# A three-helix minibinder against the delta subunit of ATP synthase

The starting design was a 68-residue minibinder, modelled with its three helices lying across the strands, loops and helices of its target, the mitochondrial ATP synthase delta subunit from Alternaria.

Target sequence: MSSLRIARAALRARPAAIARPIQRRGYAEVANDKIKLSLALPHQSIYKSQDVVQVNLPAETGDMGVLANHVASIEQLKPGLVEIIEEQGGSKQFFLSGGFAVVQPNSVLSINAVEGYPLEDFSAEAVRNQIGEAQKIASGSGSEADIAEAKIELEVLESLQAALK

Starting binder: EEEALEDFFAAFREQAAANKSLFDEEFARRQLRWFRRFRKIFPKNRESREFVREIRREFREFRRELRQ

Helix 1 set F8 against the target's L41, P42 and N112 to V114, and F12 and Q15 against its F100. Helix 2 ran from the target's Q76, past V114 and E115, to the helix carrying E149 to L157. Helix 3 rested on the target's P42, H43 and V114.

All structures, and all judgments of whether binding rose, fell or held, were computed rather than measured. Each variant was made from the running best and compared with it, and every edited residue belongs to the binder.

## F8->A

Replacing F8 in helix 1 with alanine was predicted to be harmful. The phenyl ring had covered the target's L41, P42, N112, A113 and V114, whereas alanine only grazed N112. A methyl group was probably too small for this largely nonpolar patch, and the starting design remained the running best.

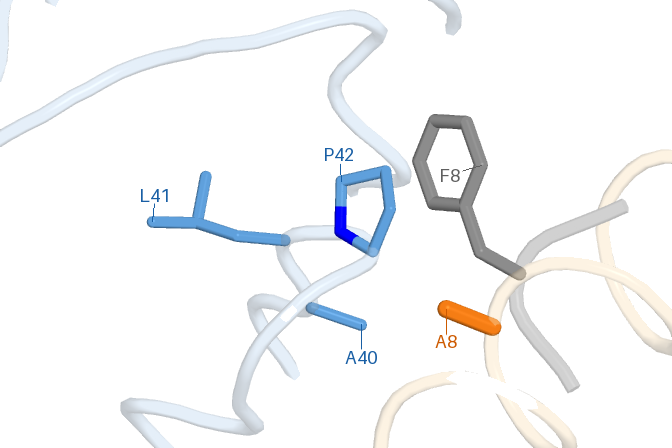
F8->A near target A40, L41 and P42, with the old binder laid onto the new pose, the old side chain gray, the new one orange and target residues blue. Only one of the repeated predictions is pictured each time, with dashes for its possible hydrogen bonds; the text counts only contacts that most of the models share.

## F27->W, F38->L and I41->L

Together, these helix 2 edits were predicted to be beneficial. W27 kept the contact with the target's Q76 and extended its larger ring to F100. F38 had touched the target's F95 and V156, while L38 lay among F95, S97, E115, Y117 and F122. The binder's L41 added target F122 to the Q130 and L157 that isoleucine had reached.

Better-fitting hydrophobic shapes may explain the gain, though no single edit could be credited. All three were carried forward in the new running best.

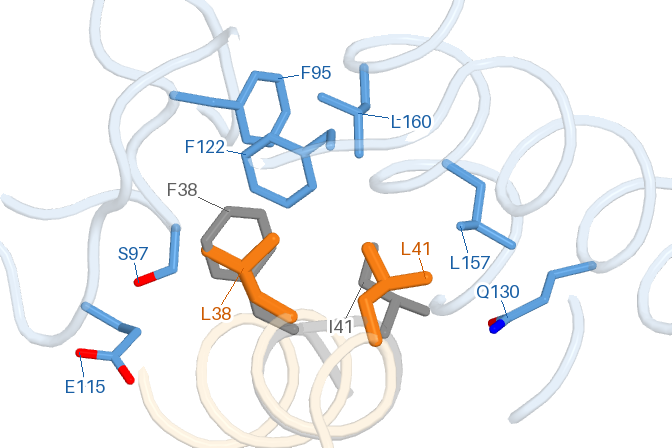
F38->L and I41->L among target F95, S97, E115, F122, Q130, L157 and L160.

## F51->E

The predicted effect of glutamate at position 51, in helix 3, was positive. In the running best, F51 had leaned on the target's P42, and E51 lay against H43 instead. A long polar side chain may suit the neighborhood of a histidine better than a phenyl ring does, although no hydrogen bond or salt bridge appeared to confirm this. The variant became the running best.

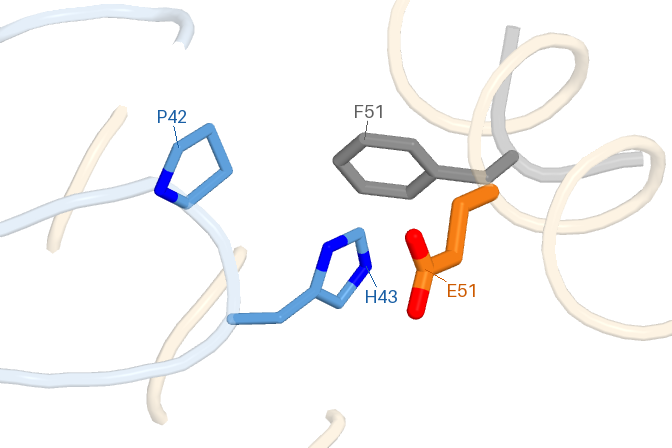
F51->E beside target P42 and H43.

## F8->M, L22->W and I55->L

This combination was predicted to bind far worse. Of the broad target patch under F8, methionine retained only P42. W22, in the loop after helix 1, kept the backbone hydrogen bond to the target's Q76 and added contacts with I74 and E75, while L55 in helix 3 still touched P42. Losing the ring at position 8 was a plausible cost, but this variant could not separate the edits.

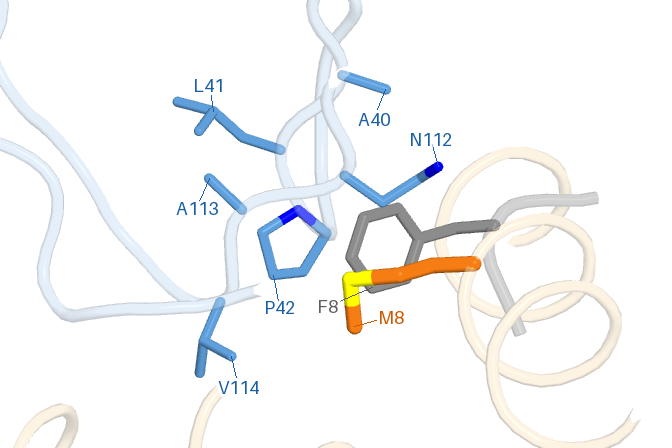
F8->M with target A40, L41, P42, N112, A113 and V114.

## Q15->R, F35->R and F59->Q

These edits, one in each helix, were predicted to be strongly deleterious. Q15 had touched the target's I74 and F100, F35 its V114 and E115, and F59 its V114. The variant could not be placed reliably on the target, so its new contacts were unknown. Exchanging the rings around V114 for charged and polar groups may have stripped away hydrophobic cover.

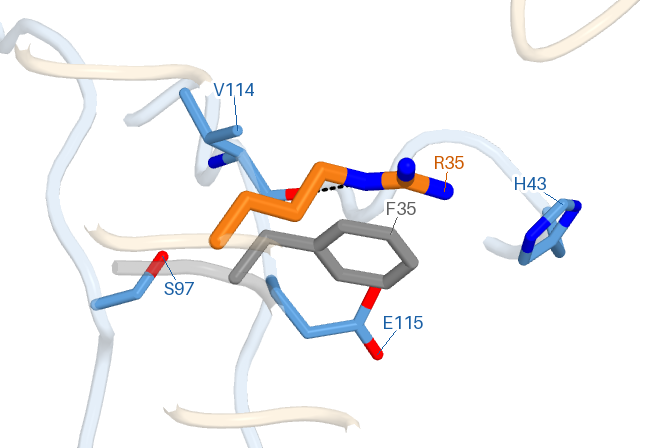
F35->R with target H43, S97, V114 and E115.

## F8->Y, W34->R and E51->Y

The predicted effect of this set was negative. W34 in helix 2 had spread over the target's K78, P79, S97, G98, I152 and V156 and hydrogen-bonded to E155. Arginine formed salt bridges with the target's E60 and E155 but no longer reached K78, G98 or I152.

Y8 gained a hydrogen bond to the backbone of target A113 while losing A40 and V114, and Y51 touched P42 and hydrogen-bonded to H43. The new polar bonds apparently did not make up for the lost packing.

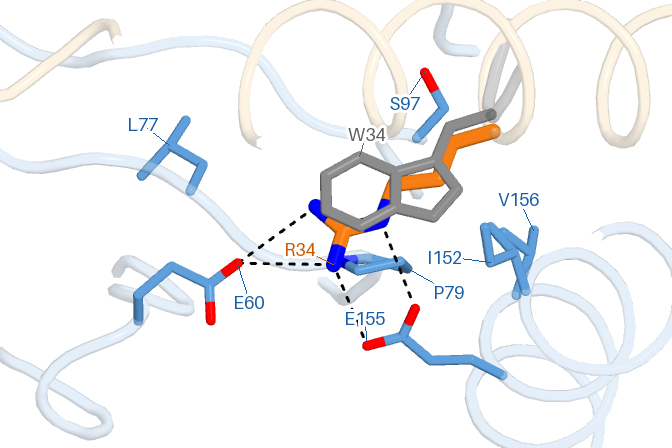
W34->R among target E60, L77, P79, S97, I152, E155 and V156.

## Q15->G, L41->E and F42->Y

A large negative effect was predicted for this variant. Glycine gave up the contacts of Q15 with the target's I74 and F100, and it also tends to destabilize helices. E41 lost target V127 and placed a charge beside F122 and L157, where leucine had offered a nonpolar surface. Y42, just past helix 2, kept its neighbors and added a hydrogen bond to the target's D121, so the other edits were the likelier causes.

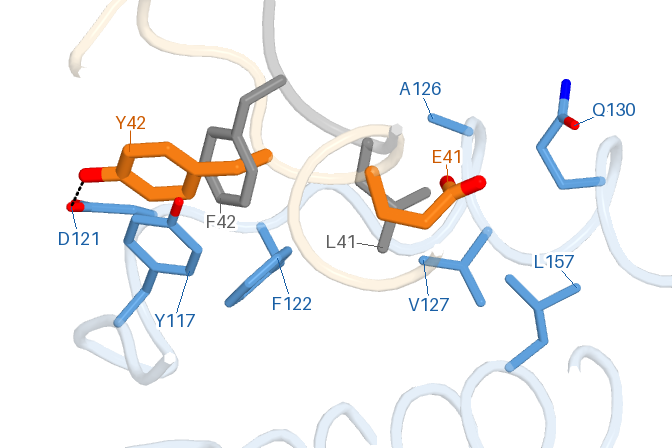
L41->E and F42->Y near target Y117, D121, F122, A126, V127, Q130 and L157.

## A4->W, Q31->L and R37->N

The variant carrying these edits was predicted to bind worse. In helix 1, W4 reached the target's P42 and H43, where alanine had only brushed P42. In helix 2, L31 traded a hydrogen bond to the backbone of target G99 for contact with G98 and V114.

R37 had formed a salt bridge with the target's E153, hydrogen-bonded to Q130 and lain along V156 and L157. The shorter, neutral asparagine merely touched E153. The added nonpolar contacts seemingly could not offset these losses.

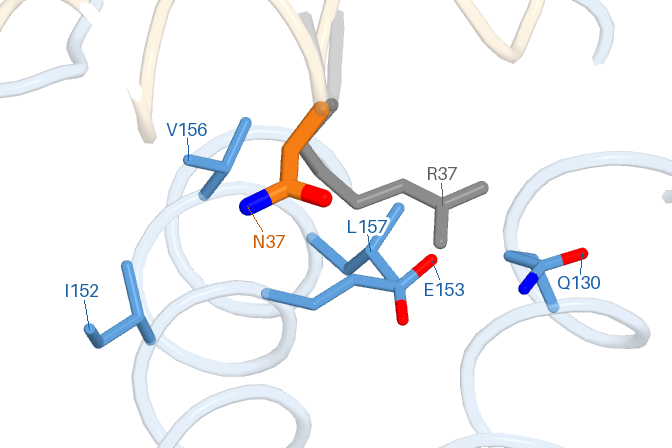
R37->N with target Q130, I152, E153, V156 and L157.

## E1->R, E51->L and E54->H

These edits were predicted to be very harmful. The binder's first residue remained at the fringe of the interface, and L51 touched the target's H43 as glutamate had. E54 in helix 3 had hydrogen-bonded to H43, but H54 found no stable partner. Every edit removed a carboxylate near that histidine, which suggested that it favors acidic neighbors.

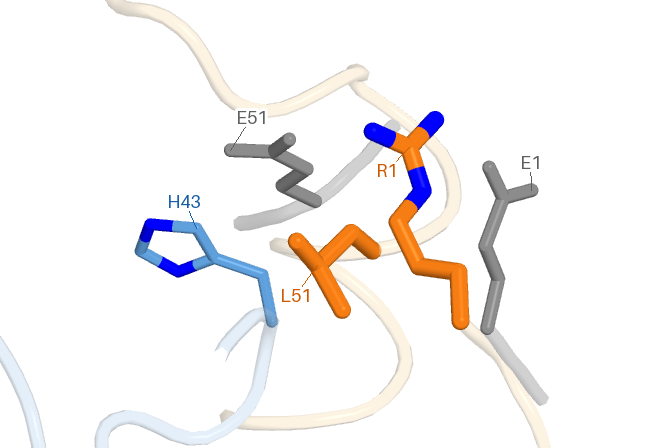
E51->L and E1->R around target H43.

## F8->Y

On its own, tyrosine at position 8 was predicted to be deleterious. It again hydrogen-bonded to the backbone of target A113, but lost the packing that phenylalanine had against A113 and V114. Accommodating the hydroxyl may have shifted the ring. Together with the alanine and methionine variants, this pointed to a site that prefers a plain phenyl group.

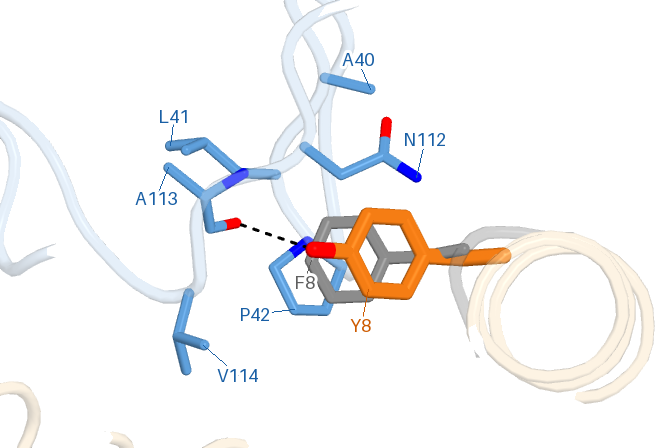
F8->Y with target A40, L41, P42, N112, A113 and V114.

## F42->M

Methionine at position 42 was predicted to bind worse. It touched the target's Y117, D121 and F122, just as phenylalanine had, but the binder's W34 lost target G98 and its L41 lost V127. A rigid ring may sit better against these aromatic neighbors than a flexible chain, and so steady the end of helix 2.

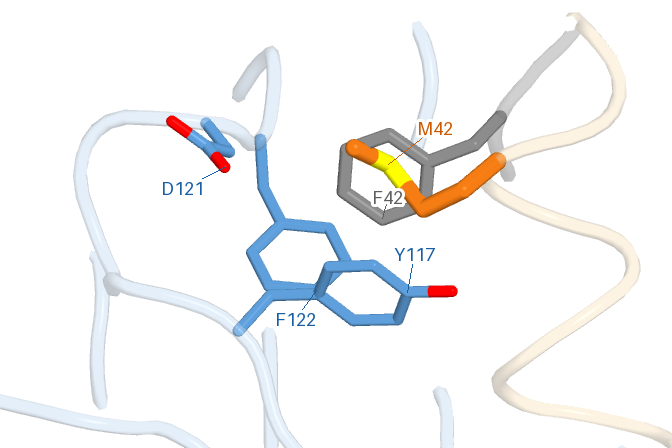
F42->M against target Y117, D121 and F122.

## R39->M, K40->H and E51->D

The predicted effect here was strongly negative. R39 in helix 2 had made a salt bridge with the target's E115 and a hydrogen bond to Y117, whereas methionine only rested on E115. Position 40 was marginal before and after. D51 kept the charge of glutamate but, being shorter, lost steady contact with target H43. Either the broken salt bridge or the shorter reach could have contributed.

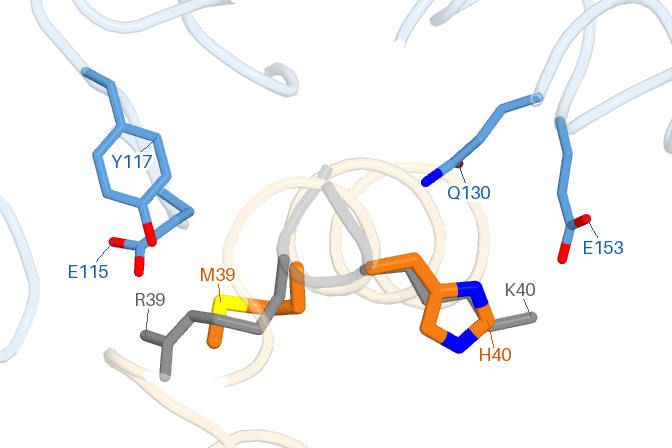
R39->M and K40->H near target E115, Y117, Q130 and E153.

## W27->L, R39->N and F42->T

This variant was predicted to bind much worse. L27 kept the target's Q76 and reached E60, but left G99 and F100. N39 still hydrogen-bonded to target Y117, though a backbone hydrogen bond replaced the salt bridge to E115, and T42 lost D121. New contacts from the binder's L41 and P43 to target S123 apparently did not compensate for shrinking these large side chains.

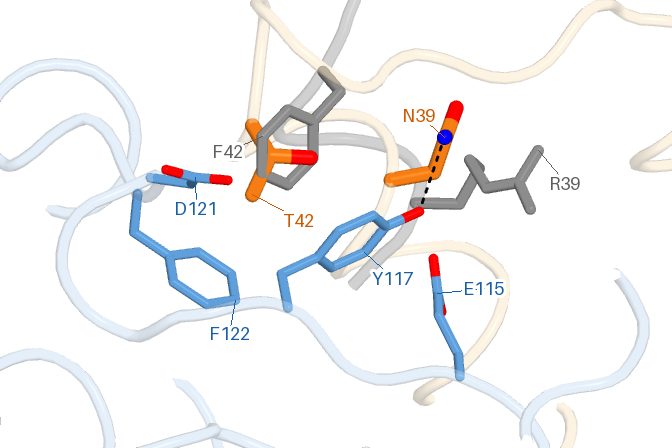
F42->T and R39->N with target E115, Y117, D121 and F122.

## N19->H

Histidine at position 19, in the loop after helix 1, was predicted to be neutral. It settled against the target's I74, which asparagine had only skimmed. This peripheral contact seemed to add little, and the running best kept N19.

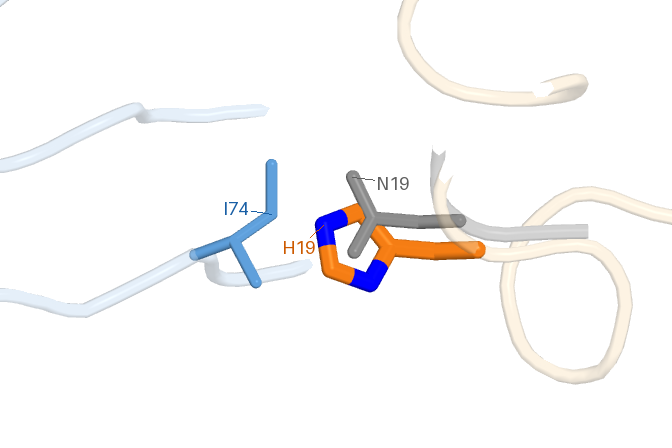
N19->H beside target I74.

## I55->L

Though conservative, this helix 3 edit was predicted to be very harmful. Both isomers touched the target's P42, so the local contacts did not explain the result. Farther away, the binder's R37 lost target V156 and R39 lost its hydrogen bond to Y117, hinting that isoleucine's branching helps position the helices. The edit alone could account for the poor prediction when it accompanied F8->M and L22->W.

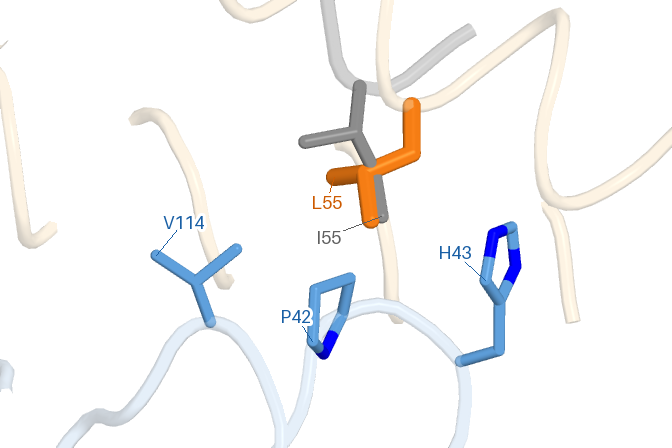
I55->L near target P42, H43 and V114.

## F35->L

Leucine at position 35 was predicted to be strongly deleterious. It still touched the target's V114 and E115, but neighbors in helix 2 lost hydrogen bonds, W34 to target E155 and R37 to Q130. The phenyl ring may brace the helix in a way that leucine cannot, consistent with the earlier variant containing F35->R.

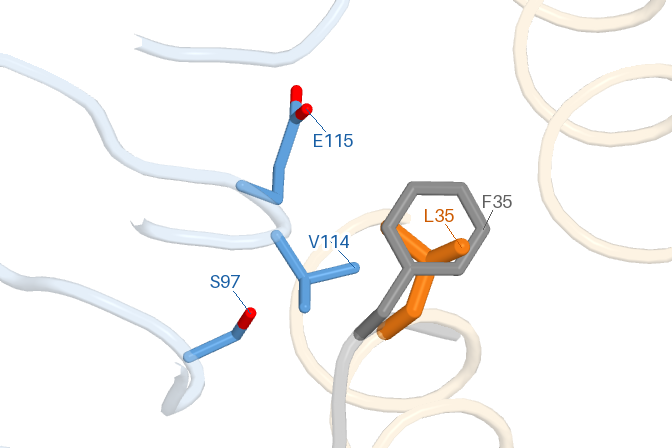
F35->L with target S97, V114 and E115, the old binder laid onto the new pose.

## R37->Y

Tyrosine at position 37 was predicted to bind far worse. It preserved contact with the target's E153, V156 and L157 but lost the salt bridge to E153 and the hydrogen bond to Q130. The binder's W34 also lost target G98, V156 and its bond to E155. As with asparagine, a neutral residue seemed unable to replace arginine's combination of reach and charge.

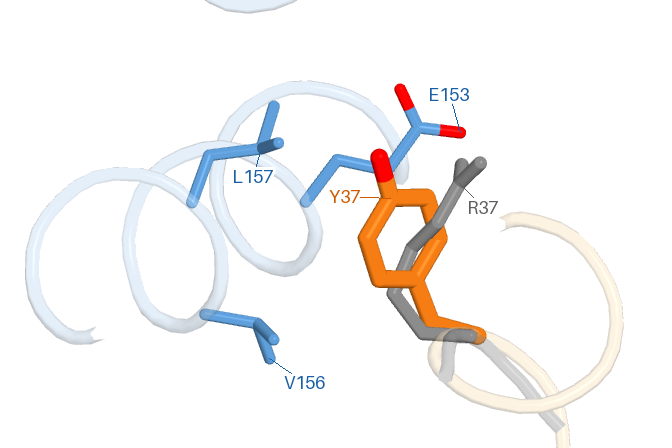
R37->Y against target E153, V156 and L157, the old binder laid onto the new pose.

## The best design and what the target favors

The best design overall carried F27->W, F38->L, I41->L and F51->E. It was predicted to bind far better than the start, with a confidently modelled interface.

Final binder: EEEALEDFFAAFREQAAANKSLFDEEWARRQLRWFRRLRKLFPKNRESREEVREIRREFREFRRELRQ

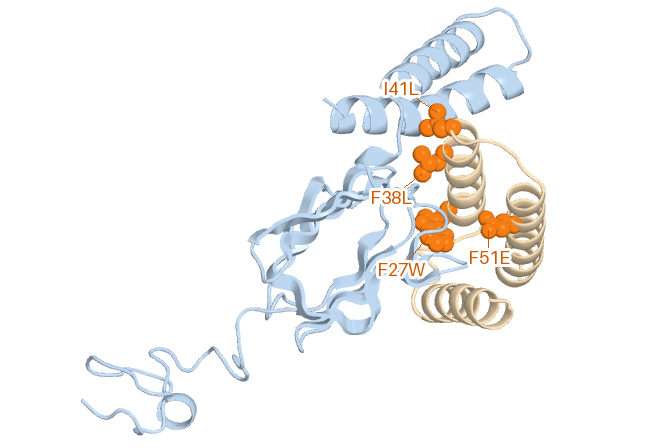
The whole final complex, with the target pale blue, the binder pale orange and the side chains that differ from the start shown as orange spheres.

The predictions favored closely fitted hydrophobic side chains across the interface. Single edits supported phenylalanine at binder position 8 for the target's A40 to P42 and N112 to V114, at 35 for V114 and E115, and at 42 for Y117 and F122, along with isoleucine at 55 for P42. Grouped edits suggested, less directly, tryptophan at 27 and 34 and leucine at 38 and 41.

Among polar residues, the predictions favored arginine at binder position 37 for the target's E153 and Q130, and glutamate at 51 beside H43. R39 facing target E115 and E54 facing H43 also appeared useful, though neither was tested alone.

The changes to avoid were shrinking the aromatic anchors, putting charge on nonpolar patches, neutralizing the paired arginines and trading packing for an extra hydrogen bond. Even swaps that kept the same target neighbors were often predicted to weaken binding, so side-chain shape appeared to matter as much as chemical class.